A nanobody against a RelE/ParE family toxin, edit by edit

The surface this nanobody covered was a pair of helical stretches and a neighboring strand on a bacterial type II toxin-antitoxin system toxin of the RelE/ParE family. It mixed hydrophobic side chains with serines and charges of both signs. The structures and binding effects described here were all computed, and none was measured.

Target sequence: MYKIELRRQAIKDFKDIPSDYASLISKHIDLLEQNPRPTDSKKLKGDAGHSLRVGVYRVLYDIDDKVQLVTIYRIKHRREAYR

Starting nanobody: QVQLQESGGGLVMTGGSLRLSCAVSGRTSNPLSYAWFRQAPGKEREFVSGMIKYVSNTYSADSVKDRFTISRDKTKNTVYLQMNSLKPEDTAVYYCAASFLIGIEVLYNEGLMDYWGQGTQVTVSS

In silico complex, binder last:
């Protein structure tokens, strides 16, 4: 099972998200513990990691399989996710 | 809605230990912040210890730092407060609180908590 950690900027991103949507995002983030590469996630180009789709939001994260760690570094609206 | 139910309070001698539990139940909501507050007779409710979901660091008031430890068991959906080296000034009603807001400043601010337990009495005798 993977451990999930938020970086500081992802904590800040979460603050701007409406609470019901933040709860939905948290439920989808929790599923990464069992499968860090679900079908609603895609690998991004370069060293940008992965993007998990949750409605209009994208959860940007890195996977470290050696220590079984998922690090979430951004949570962005889909229109802003790749800027 | 989320419901919080504290347990584990009681009477304990100075120097003793207690572990408080806060069972988190209700609809499948996942609060992002958890905190313990306490209120001694005749005093305002004050922050004790808090944690943020997905963040390894925990935060505690200076008066309980190194004696009290907050933790969460996600399998049981239960938040704990381990209280060691208890002193008579720790006597209070202890409240579990949770918020859908995230951030260190949320932990310290009782006004930003969305849900509260009913409280459990801790009495530390000489």
């Amino acid at each position: 099972m993977y451990k999930i950690e938020l970086r500081r900027q992802a904590i800040k991103d979460f603050k701007d998200i409406p609470s019901d949507y933040a709860s939905l995002i948290s439920k989808h983030i929790d599923l990464l513990e069992q499968n860090p590469r679900p079908t609603d996630s895609k690998k991004l180009k370069g060293d940008a990691g992965h993007s998990l789709r949750v409605g209009v939001y994208r959860v940007l994260y890195d996977i470290d399989d050696k220590v079984q760690l998922v690090t979430i570094y951004r949570i962005k609206h889909r229109r802003e996710a790749y800027r | 809605q989320v419901q919080l139910q504290e347990s584990g309070g009681g009477l304990v001698m100075t120097g003793g230990s207690l572990r408080l539990s806060c069972a988190v139940s209700g609809r499948t909501s996942n609060p992002l912040s958890y905190a313990w507050f306490r209120q001694a007779p005749g005093k305002e409710r004050e922050f004790v210890s808090g944690m943020i979901k997905y963040v390894s660091n925990t935060y505690s008031a200076d008066s309980v730092k190194d004696r009290f430890t907050i933790s969460r068991d996600k399998t049981k959906n239960t938040v704990y407060l381990q209280m060691n080296s208890l002193k008579p000034e720790d006597t209070a009603v202890y409240y579990c609180a949770a918020s859908f807001l995230i951030g260190i400043e949320v932990l310290y601010n009782e006004g930003l908590m969305d849900y509260w337990g009913q409280g459990t009495q801790v009495t530390v005798s000489s």

Residues are numbered sequentially along each chain, without an antibody numbering scheme. At the start, the nanobody's CDR2 loop lay against the target's strand, around I4 and L6, and reached the helix carrying S26 and D30. CDR1 and CDR3 met at the target's F14, and framework residue K74 formed a salt bridge with the target's E33. Every edit was made to the nanobody, and each design was compared with the baseline, the best design up to that point.

The first design, N30S in CDR1, was expected to leave affinity about the same. The asparagine had only brushed the target's S23, S26, K27 and D30. Serine kept no steady contact, while the nanobody's neighboring S29 gained a hydrogen bond to the target's S23. Little seemed to be at stake in this exchange, and the edit was not kept.

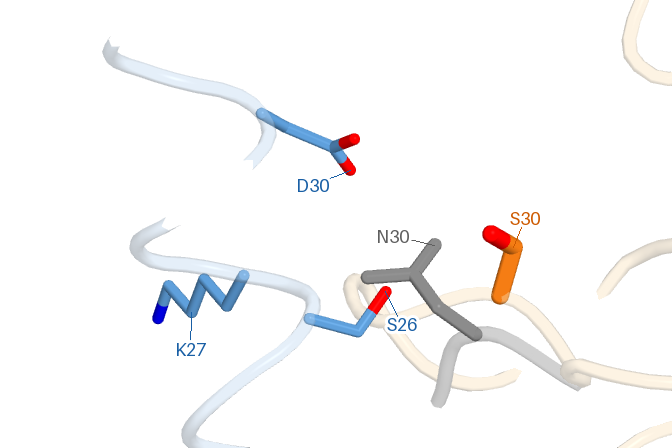
N30S near target S26, K27 and D30, with the old side chain in gray, the new one in orange and the target's residues in blue. The close-ups each come from a single predicted structure, whose polar contacts are dashed; the text goes by what most predictions agree on, which may be fewer bonds.

Y54M, in CDR2, was expected to reduce affinity sharply. The tyrosine had packed against the target's I4, L6, I29 and D30, hydrogen-bonded to S26 and D30, and paired its backbone with that of L6. With methionine, the nanobody could not be placed reliably on the target. Methionine is hydrophobic but has neither a flat ring nor a hydroxyl, so hydrophobicity alone was apparently not enough.

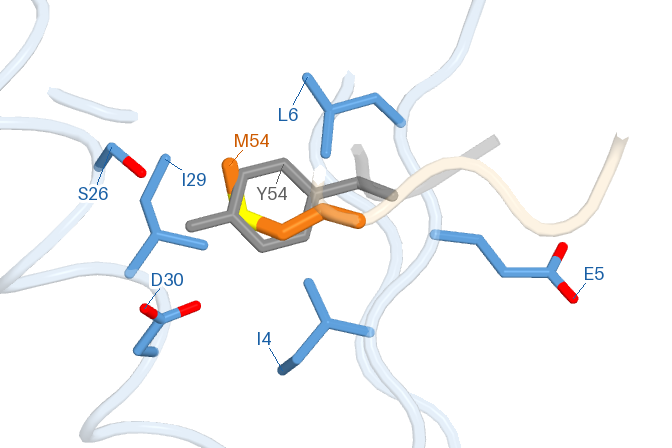
Y54M among target I4, E5, L6, S26, I29 and D30.

A large loss of affinity was also predicted for Y54R, which gave no dependable binding pose either. Arginine can donate hydrogen bonds and might have paired with the target's D30, but it would also have put a charge among I4, L6 and I29. That probably made it a poor substitute for the ring, and tyrosine stayed.

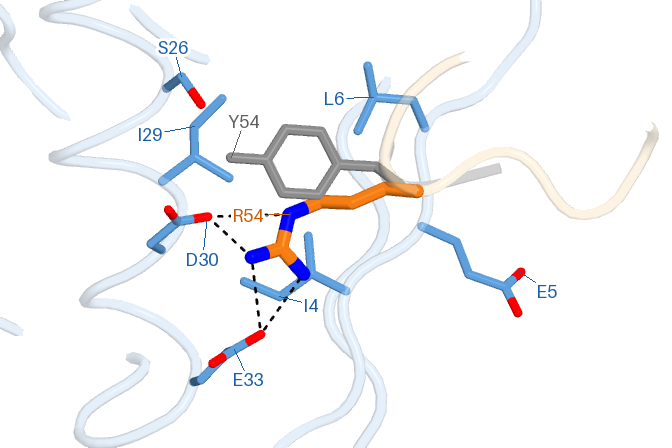
Y54R with target I4, E5, L6, S26, I29, D30 and E33.

With T28R in CDR1, expected affinity hardly moved. Threonine had grazed the target's K27, and the longer arginine grazed both S23 and K27 without forming a salt bridge. The position appeared too peripheral for the added charge to matter, and the baseline stood.

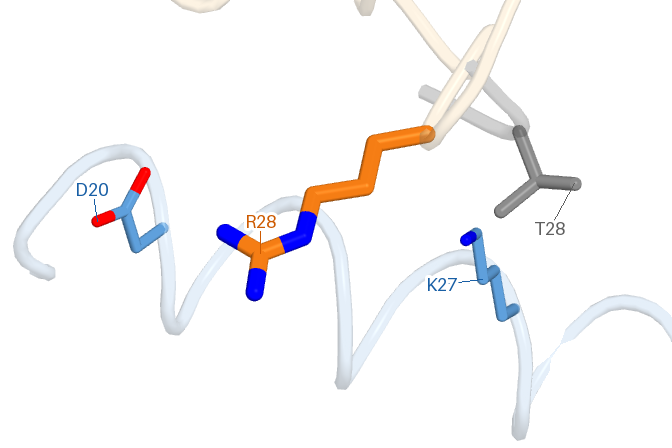
T28R near target D20 and K27.

The next design combined L32I, K53Y, S56T and F100G, and was expected to reduce affinity greatly. In the baseline, L32 packed against the target's F14, K53 bonded to S26 and D30, S56 hydrogen-bonded to K3 and E5, and F100 rested on S19. Disturbing all three loops at once left the binding pose uncertain, and the loss could not be assigned to any one edit.

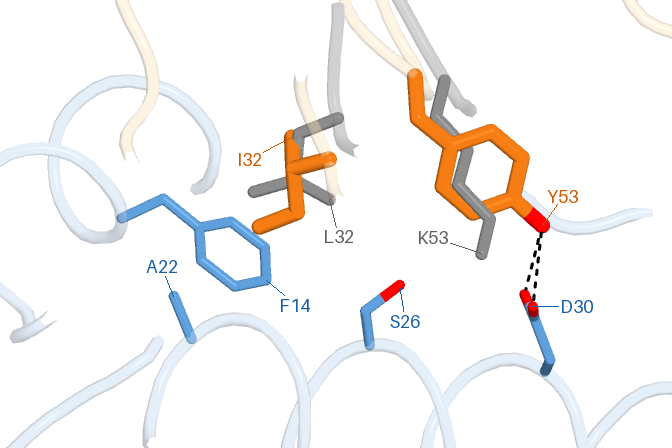
L32I and K53Y with target F14, A22, S26 and D30.

K53H, on its own in CDR2, was expected to reduce affinity by a wide margin. The lysine had made a salt bridge with the target's D30 and a hydrogen bond with S26, whereas the histidine variant had no well-defined position on the target. Histidine is shorter and mostly uncharged at neutral pH, so it probably could not replace that ion pair.

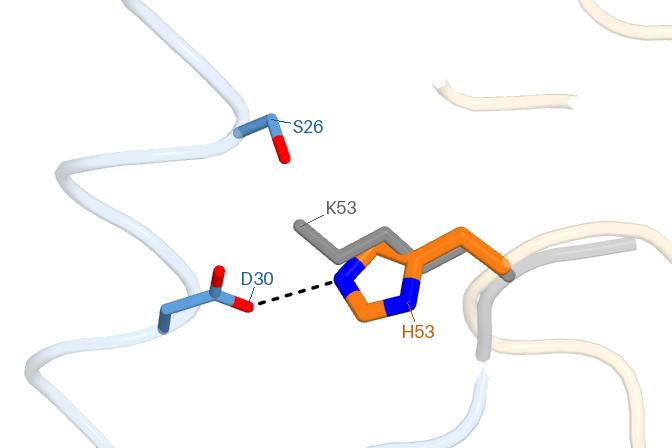
K53H beside target S26 and D30.

For Y54W, the prediction was essentially unchanged affinity. Tryptophan preserved the packing against the target's I4, L6 and I29, the backbone pairing with L6 and a hydrogen bond to D30. It gave up the hydrogen bonds to S26 and the packing on D30, but now lay against S26 and F14. Set beside methionine and arginine, this suggested that the site suited an aromatic ring with a hydrogen-bond donor. The baseline kept its tyrosine.

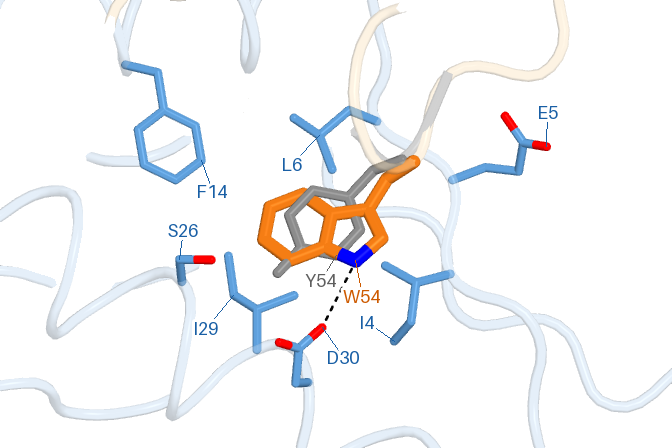
Y54W among target I4, E5, L6, F14, S26, I29 and D30.

Together, T28S, S29Q, L32I and K53P were expected to reduce affinity severely. The nanobody's T28 and S29 had made only glancing contacts, but L32 had packed on the target's F14 and K53 had paired with its D30. No trustworthy pose emerged. Proline removes that charge and constrains the backbone, which made K53P a plausible cause, though the other edits may have contributed.

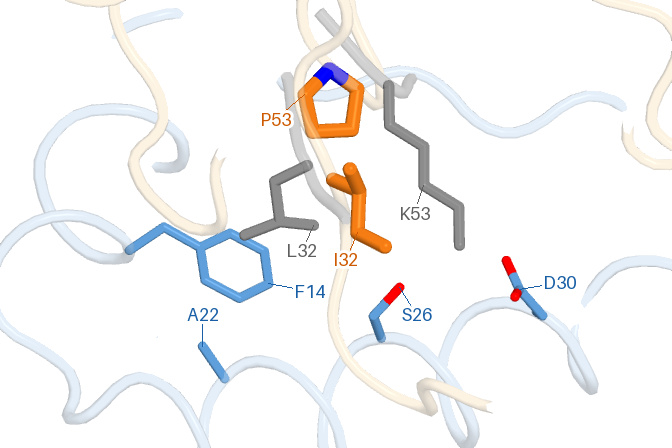
K53P and L32I, with the variant laid onto the earlier design's pose, near target F14, A22, S26 and D30.

I102N, in CDR3, brought a steep drop in expected affinity. Isoleucine had packed against the target's I11, F14 and K15, and with asparagine the model could not settle on a binding arrangement. The two residues are similar in size, so the likely trouble was a polar amide on a largely hydrophobic patch.

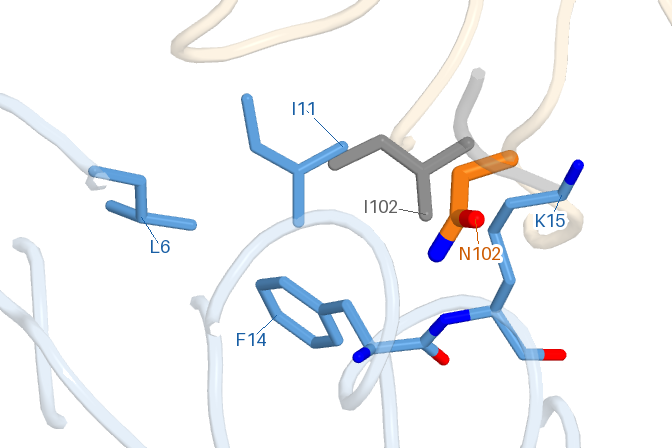
I102N with target L6, I11, F14 and K15.

K53Q was expected to reduce affinity, though less drastically than K53H. Glutamine can hydrogen-bond but cannot reproduce the lysine's salt bridge to the target's D30, and again the pose was unreliable. Two largely neutral replacements had now fallen short, pointing to the value of a positive charge here.

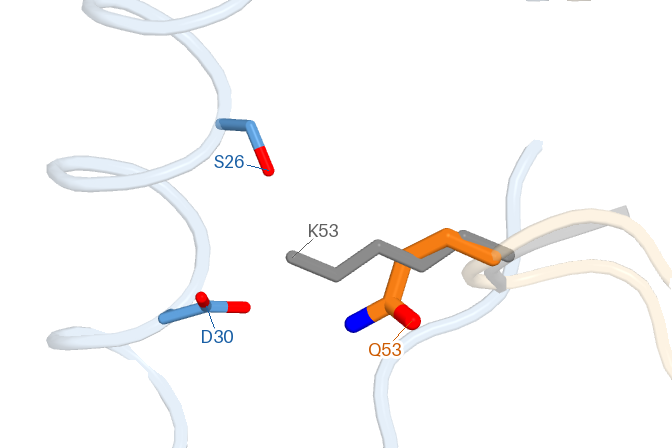
K53Q beside target S26 and D30.

F100L, in CDR3, was expected to enhance affinity and became the new baseline. Phenylalanine had packed against the target's S19, while leucine only skimmed it. A bulky ring may have been an awkward fit beside that small polar residue, but the contacts alone did not explain the gain.

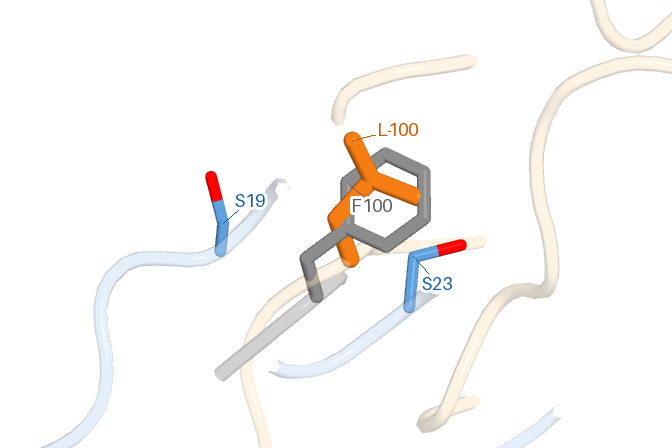
F100L near target S19 and S23.

On this baseline, the combination of N30D, K53L, V55T and L100G was expected to reduce affinity markedly. The nanobody's N30 had by now engaged the target's S23, K27 and D30. K53 had held its bonds to S26 and D30, V55 had packed on I11, and L100 had lightly touched S19. The variant could not be positioned with confidence. Losing the lysine fitted the earlier pattern, and threonine brought a hydroxyl to a hydrophobic contact, but neither effect was isolated.

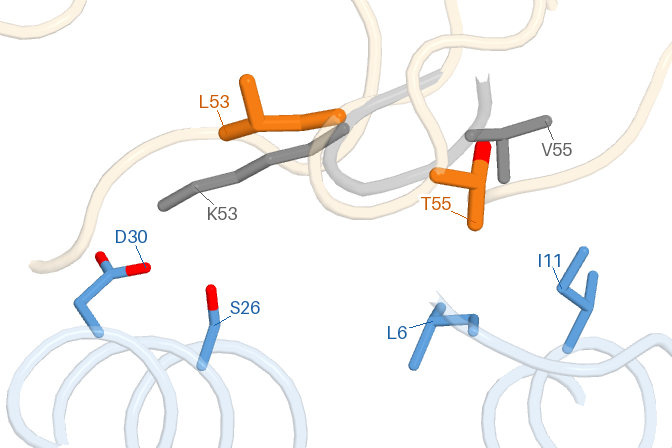
V55T and K53L, with the variant laid onto the earlier design's pose, near target L6, I11, S26 and D30.

Expected affinity rose with L101K in CDR3, and the edit was carried forward alongside F100L. Leucine had made no lasting contact with the target, and lysine just reached S19. A charged side chain may have suited this seemingly exposed spot better than a hydrophobic one, although so faint a contact left the cause unclear.

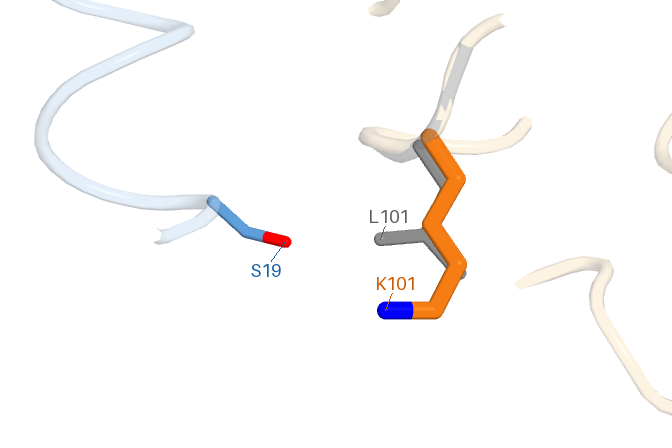
L101K near target S19.

The design carrying N30D, I52L, E105D and M113L was expected to enhance affinity further, and all four edits entered the baseline. In CDR2, L52 packed against the target's I11, where isoleucine had made no steady contact. In CDR3, D105 retained the glutamate's salt bridge to the target's K15, and position 113 stayed clear of the target. N30D looked unfavorable, since it traded packing and hydrogen bonds along the target's S23 to D30 stretch for a negative charge close to the target's own D30.

Elsewhere, the nanobody's S29 gained packing on the target's S23 and its S56 gained a backbone hydrogen bond to E5, while its I102 lost its packing on I11 and K15. The new L52 contact was one possible source of the gain, but no edit in this group was tested alone.

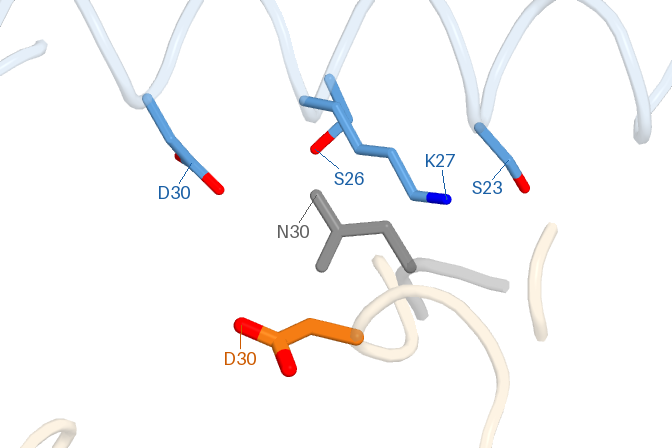
N30D with target S23, S26, K27 and D30.

T28A made no real difference to expected affinity. The threonine had no stable contact in this baseline, and alanine only brushed the target's K27, while the nanobody's I102 regained its packing on K15. As with arginine earlier, position 28 seemed tolerant, and the edit was not adopted.

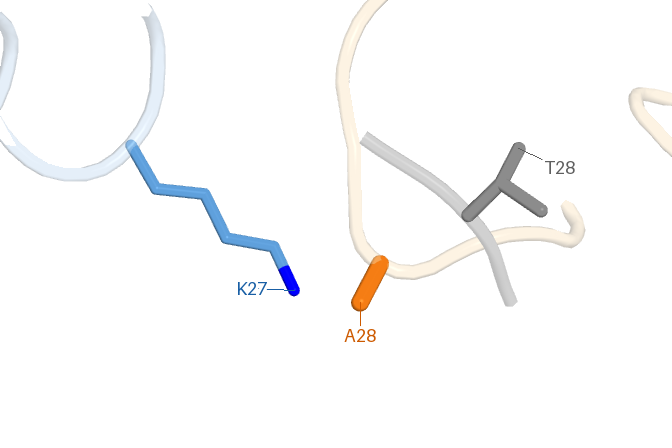
T28A near target K27.

L107I, in CDR3, was likewise expected to leave affinity where it was. Neither side chain made steady contact with the target, although the nanobody's I102 again picked up the target's K15. This conservative swap away from the interface was left out.

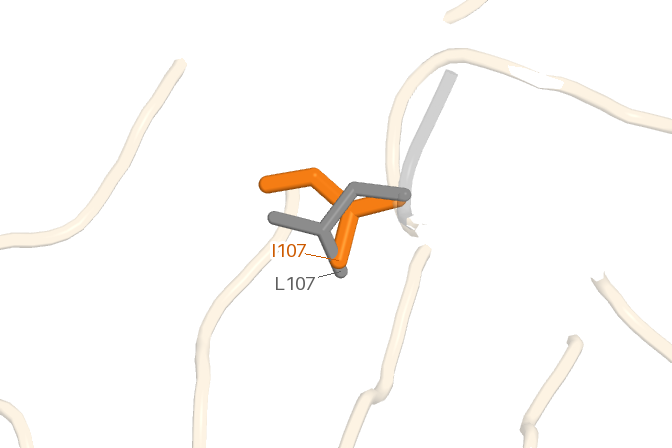
L107I, with no target residue close enough to be drawn.

The best design overall therefore carried N30D, I52L, F100L, L101K, E105D and M113L. It had a confidently modelled interface and was expected to bind far more strongly than the starting nanobody.

Final nanobody: QVQLQESGGGLVMTGGSLRLSCAVSGRTSDPLSYAWFRQAPGKEREFVSGMLKYVSNTYSADSVKDRFTISRDKTKNTVYLQMNSLKPEDTAVYYCAASLKIGIDVLYNEGLLDYWGQGTQVTVSS

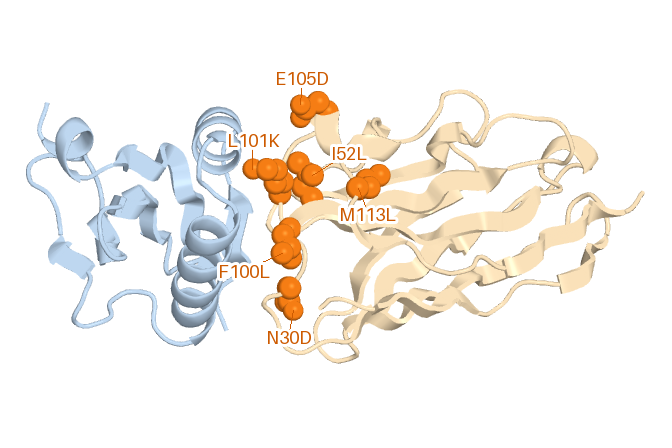
The whole final complex, with the target in pale blue, the nanobody in pale orange and the side chains that differ from the start as orange spheres.

Against this target, the predictions favored an interface centered on CDR2. Nanobody position 54 called for an aromatic hydrogen-bond donor, tyrosine or tryptophan, lying against the target's I4, L6 and I29 and bonding to its D30. Position 53 did best as a lysine paired with that same aspartate, and position 102 as a hydrophobic residue on the target's F14. Supporting contacts, not tested singly, came from the nanobody's L32 on F14, L52 and V55 on I11, S56 on K3 and E5, K74 on E33, and an acidic residue at 105 on K15.

At the rim, the predictions preferred leucine to phenylalanine at nanobody position 100 and lysine to leucine at 101, and were indifferent to the edits tried at 28 and 107. The changes they argued against were removing the ring at 54, removing the positive charge at 53 and putting a polar side chain at 102.